The target is the exodeoxyribonuclease 7 small subunit from the Bacteroidota/Chlorobiota group.

Target sequence: MSKKEQKNSFESSLKRLEKIVETLEQGEVSLEDSLSLFEEGIHLSKECLETLNKAELKIKQLTKNLNGKFQLTDFEEQ

Starting nanobody, numbered sequentially along the chain: QVQLVESGGGLVQVGGSLRLSCVVSGSIDDDYTMGWYRQAPGKRREMVADIYSSGSTRYAGSVKGRFTISRDNAKKTSYLQMNNVKPEDTGVYYCRLMLNGVYWGQGTQVTVSS

All structures and outcomes here are computational predictions, and none has been measured in an experiment.

## Mutant 1: S54Y

The calculation strongly disfavors S54Y in the binder's CDR2. The original serine rests against target S9 and hydrogen-bonds to target E47, whereas the tyrosine mutant has no reliable predicted pose. An aromatic ring may be too large for this spot. The starting nanobody remains the working design.

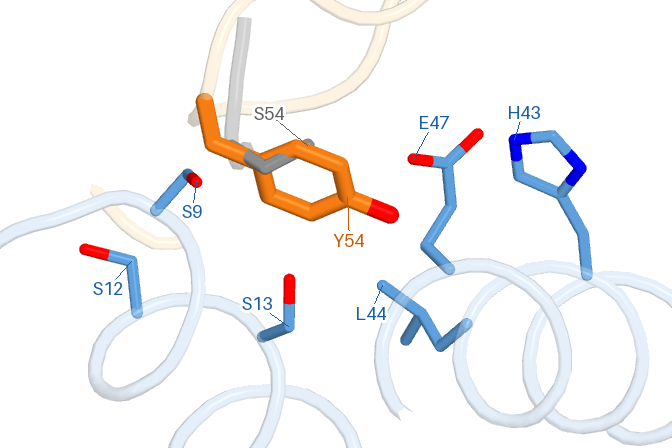
S54Y near target S9, H43, L44 and E47, with the old side chain in gray, the new one in orange and target residues in blue. The close-ups each come from a single predicted structure, whose polar contacts are dashed; some don't hold up in repeat predictions, and the text doesn't count them.

## Mutant 2: M98G and G101F

Together, the CDR3 replacements M98G and G101F are disfavored. Binder M98 lies against target S36, L37 and E40 and makes a backbone hydrogen bond to R16, while binder G101 only grazes target L37. The mutant cannot be placed with confidence. Lost methionine packing or added phenylalanine bulk could be responsible, and neither replacement is kept.

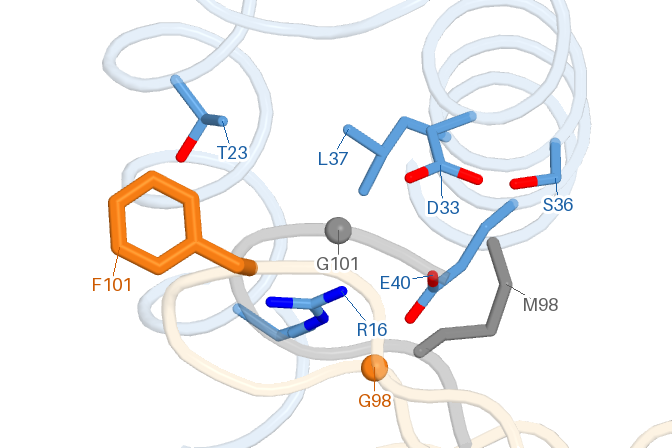
M98G and G101F with target R16, D33, S36, L37 and E40.

## Mutant 3: T33R

T33R, in CDR1, is heavily disfavored by the calculation. The threonine both hydrogen-bonds to and packs against target E40. Arginine might seem a natural partner for a glutamate, but no dependable pose emerges. Its broad guanidinium group may fit poorly here, though there are no new contacts to confirm this.

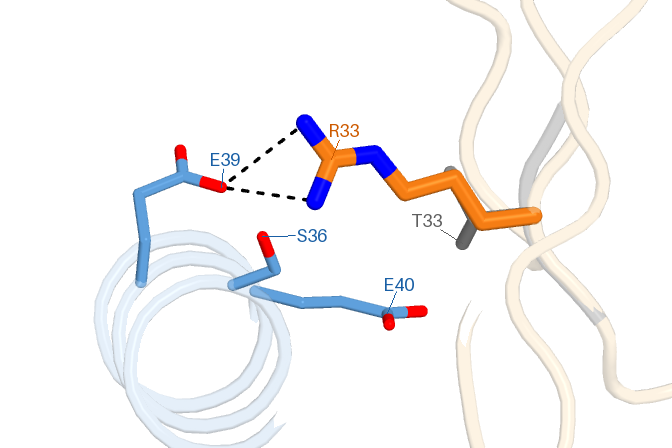
T33R beside target S36, E39 and E40.

## Mutant 4: M98H

The calculation favors M98H. Histidine retains the methionine's backbone hydrogen bond to target R16 and its packing against S36, L37 and E40, and adds hydrogen bonds to S36 and E40. Nearby, binder R96 gains a hydrogen bond to target S36, and binder V102 now contacts target L37.

This partly polar patch probably suits a ring that can both fill space and hydrogen-bond. M98H enters the working design.

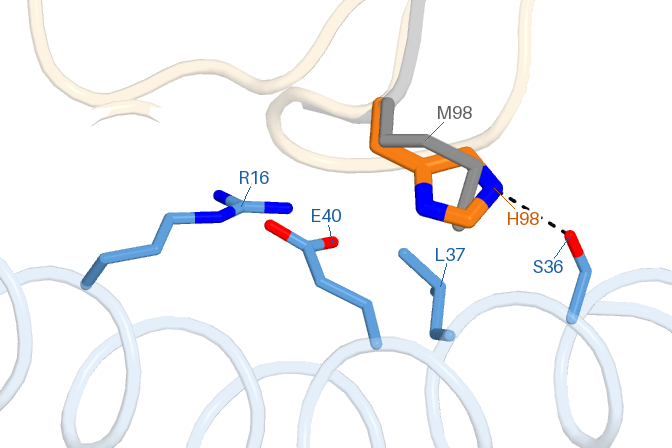
M98H among target R16, S36, L37 and E40.

## Mutant 5: Y32F and Y52R

Combining Y32F in CDR1 with Y52R in CDR2 is strongly disfavored. Binder Y32 has only a marginal contact with target R16, but binder Y52 lies across target E40, H43 and L44. The mutant's placement is uncertain. Losing the well-packed ring at 52 is the likelier cause, although the pair does not isolate it. Both tyrosines stay.

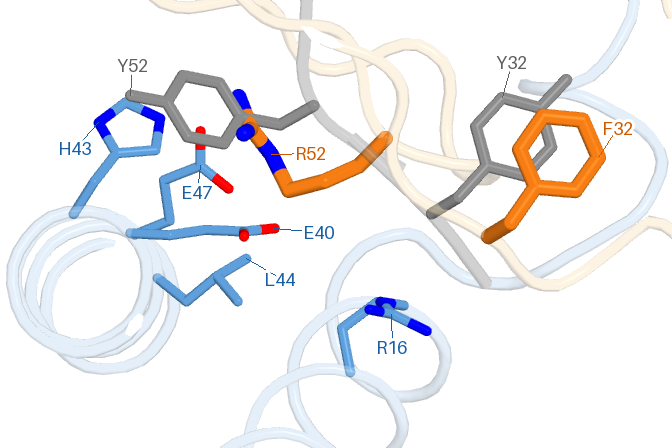
Y32F and Y52R with target R16, E40, H43 and L44.

## Mutant 6: V102P

V102P, in CDR3, is disfavored by a wide margin. Valine sits against target D33 and L37, and with proline the complex is no longer confidently modelled. Proline is also nonpolar, so its constrained backbone and missing amide hydrogen may be the trouble, perhaps by reshaping the loop.

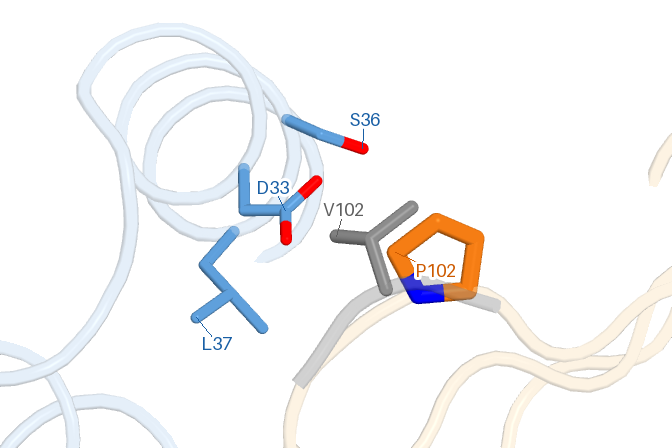
V102P next to target D33, S36 and L37.

## Mutant 7: S56I

The calculation comes out strongly against S56I in CDR2. The serine hydrogen-bonds to target H43 and E47, and the mutant yields no trustworthy pose. Isoleucine has no hydroxyl and is bulkier, which plausibly makes it a poor neighbor for these two polar side chains.

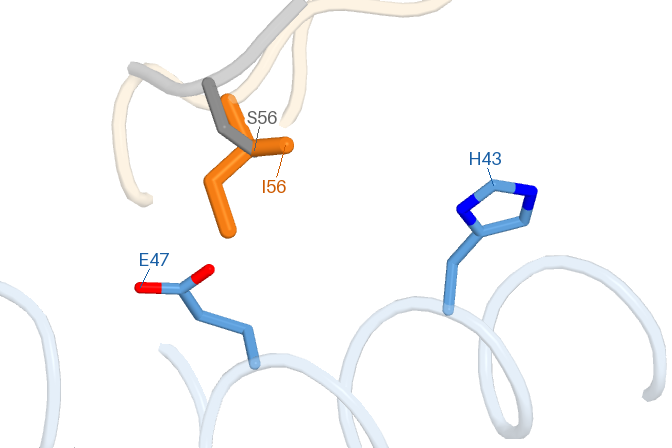
S56I facing target H43 and E47.

## Mutant 8: G101D

G101D is sharply disfavored. Binder G101 hardly meets target L37, yet replacing it leaves the binding mode unresolved, so lost contacts explain little. CDR3 may need glycine's backbone freedom, or there may be no room for a side chain. Either would also fit mutant 2, which includes G101F.

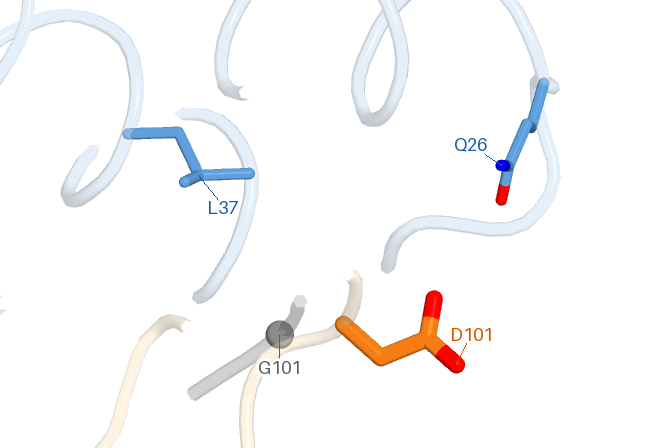
G101D near target Q26 and L37.

## Mutant 9: H98K

With H98K, the calculation strongly disfavors the mutant. The histidine packs against target S36, L37 and E40 and hydrogen-bonds to S36 and E40, while lysine gives no convincing pose. Lysine could in principle pair with E40, but its charge would also come close to target R16 and L37. Methionine and histidine may fit better because both can be neutral. H98 stays.

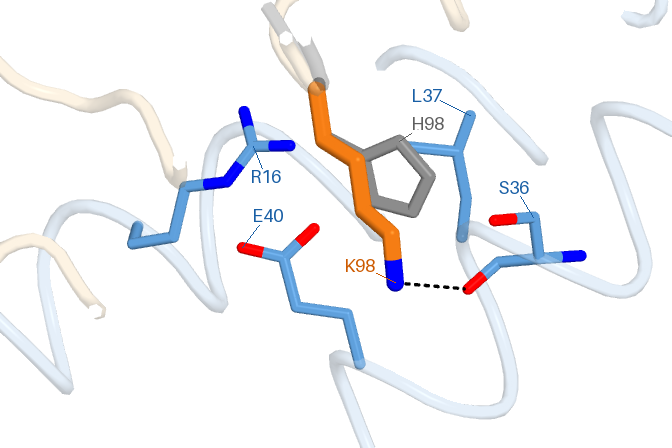
H98K among target R16, S36, L37 and E40.

## Mutant 10: S54N and R96D

The pairing of S54N in CDR2 and R96D in CDR3 is heavily disfavored. In the working design, binder S54 hydrogen-bonds to target E47 and binder R96 to target S36. The mutant has no well-defined position on the target. Asparagine may be too large at 54, or aspartate may be repelled by the acidic target surface, and the two effects cannot be separated.

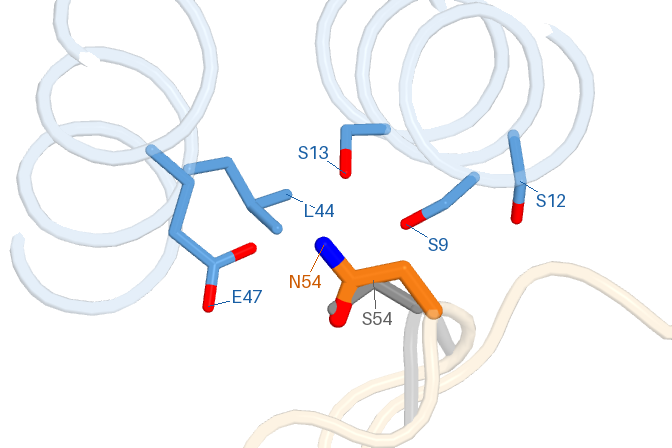
S54N laid onto the earlier design's pose, near target S9, S12, L44 and E47.

## Mutant 11: S53V

S53V, in CDR2, is favored by the calculation. The serine only brushes target S12 and R16, whereas valine packs against both and also reaches L44. A small branched side chain seems to fill a gap between the target's helices, giving the leucine a nonpolar partner. V53 joins H98 in the working design.

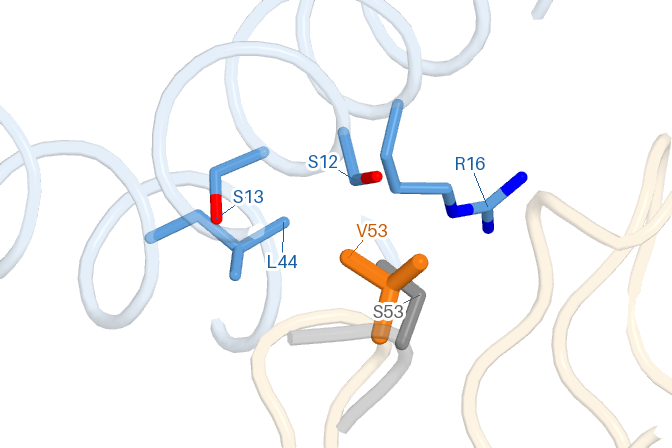
S53V with target S12, S13, R16 and L44.

## Mutant 12: Y52K

The calculation firmly disfavors Y52K, by a large margin. The tyrosine covers target E40, H43 and L44, and without it the predicted docking is unreliable. As with arginine in mutant 5, a flexible cation appears to be a poor substitute for a broad, flat ring, even beside a glutamate.

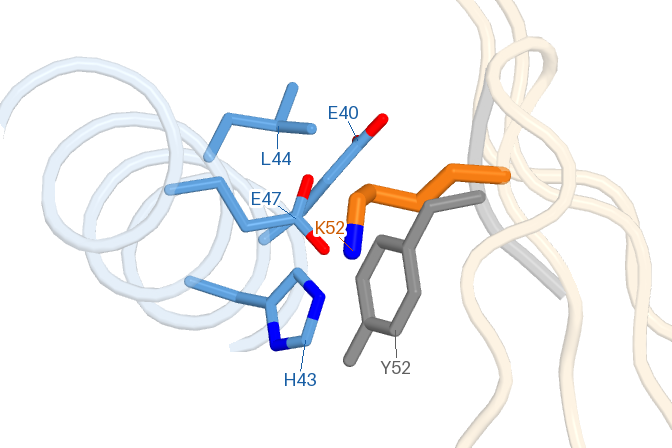
Y52K laid onto the earlier design's pose, beside target E40, H43, L44 and E47.

## Mutant 13: D31S and T33K

The CDR1 replacements D31S and T33K are favored as a pair. At binder position 31, serine gives up the aspartate's packing and salt bridge with target K15 but keeps the backbone hydrogen bond to R16. At 33, lysine trades the threonine's hydrogen bond to target E40 for a salt bridge with E39, while still lying against E40. Binder H98 loses its packing against target E40.

The new salt bridge is a plausible source of the gain, but neither replacement is tested alone. The contrast with T33R may reflect lysine's slimmer tip or the other changes now present. Both replacements are carried forward.

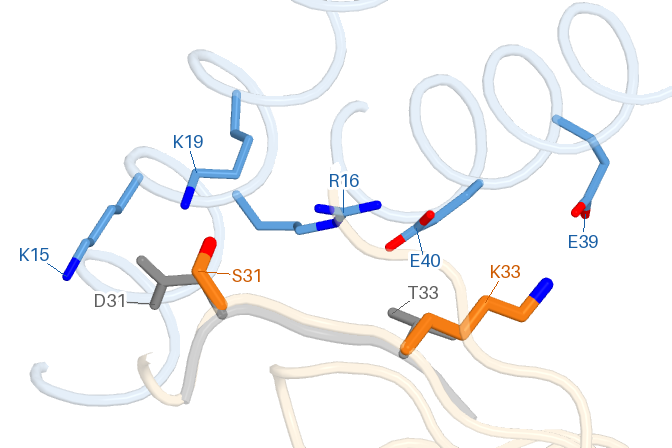
D31S and T33K with target K15, R16, E39 and E40.

## Mutant 14: R96N

The calculation is essentially indifferent to R96N. By now binder R96 makes only a faint contact with target S36. Asparagine makes no consistent contact, and binder H98 regains its packing against target E40. Position 96 appears to contribute little directly in this design, and arginine is retained.

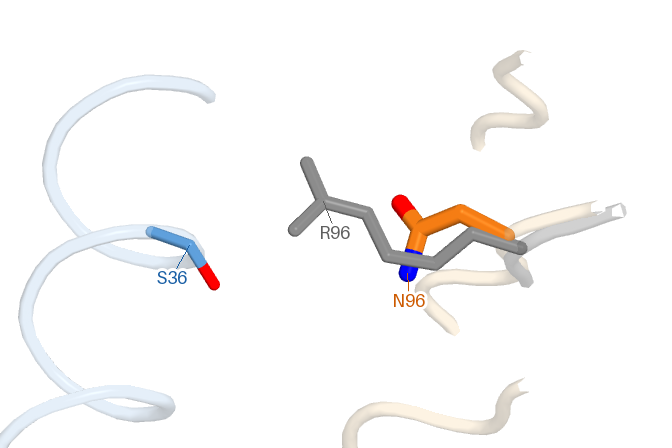
R96N near target S36.

## Mutant 15: H98G

H98G is strongly disfavored. Glycine preserves the backbone hydrogen bond to target R16 but loses the hydrogen bonds to S36 and E40 and the packing against S36 and L37. Binder V102 also loses contact with target L37.

Binder Y52 gains packing against target E39 and binder R96 a hydrogen bond to target S36, but these evidently do not compensate. This single replacement points to the side chain at 98 as a major contributor to predicted binding, and H98 remains.

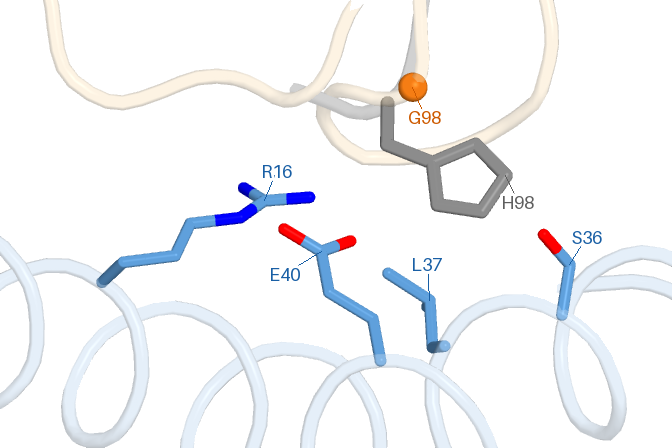
H98G among target R16, S36, L37 and E40.

## Mutant 16: Y32E and R58D

Y32E in CDR1 together with R58D in CDR2 is disfavored. Binder Y32 lightly touches target R16 and E40, and glutamate there has no stable contact. Binder R58 forms a salt bridge with target E39, whereas aspartate merely skims H43.

The rest of the interface shifts too. Binder S31 exchanges its backbone hydrogen bond to target R16 for packing, H98 loses its hydrogen bond to target S36, and V102 leaves target L37. Binder V53 gains contact with target S13, and R96 hydrogen-bonds to target S36. Two added negative charges near target E39 and E40 probably hurt, though their shares are unknown. Neither is kept.

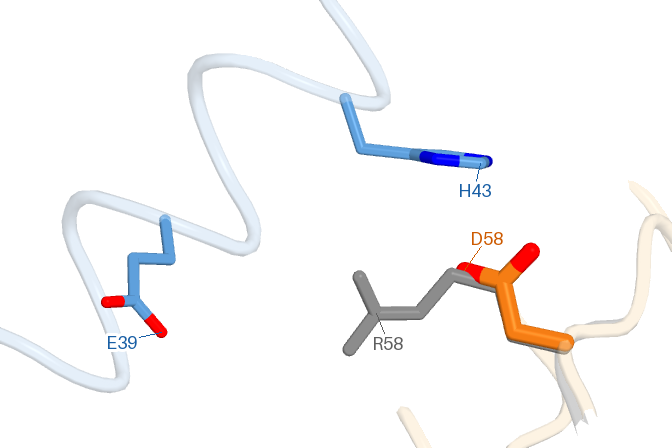
R58D beside target E39 and H43.

## The resulting design

The best design overall is mutant 13, which carries D31S, T33K, S53V and M98H. The calculation favors it far above the starting nanobody and models its interface with confidence.

Final sequence: QVQLVESGGGLVQVGGSLRLSCVVSGSIDDSYKMGWYRQAPGKRREMVADIYVSGSTRYAGSVKGRFTISRDNAKKTSYLQMNNVKPEDTGVYYCRLHLNGVYWGQGTQVTVSS

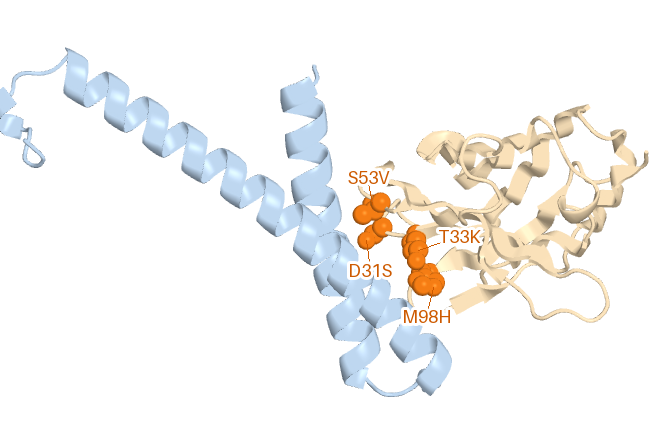
The final complex, with the target in pale blue, the binder in pale orange and side chains that differ from the start as orange spheres.

## What the target wants

The predictions favor a binder that combines close packing with well-placed polar groups along the target's helices. In CDR3, histidine is the best residue tried at 98, contacting target S36 and L37 and hydrogen-bonding to S36 and E40. Valine at 102 covers target D33 and L37, and glycine is preferred at 101. The backbones of binder residues 31, 98 and 99 all hydrogen-bond to target R16.

In CDR2, the predictions favor an aromatic ring at 52 over target E40, H43 and L44, and a small hydrophobic side chain at 53 against S12, R16 and L44. Serines at 54 and 56 supply hydrogen bonds to target E47, with 56 also reaching H43. Binder K33 and R58 pair with target E39, and binder D29 with target K15 and K19, although no mutant isolates these salt bridges.

The calculations argue against bulky residues at 54 and 56, lysine at 52, glycine or lysine at 98, aspartate at 101, proline at 102 and arginine at 33. More tentatively, they discourage extra negative charge facing target E39 and E40. A complementary charge alone is not enough, and the favored replacements largely preserve existing packing while adding a contact.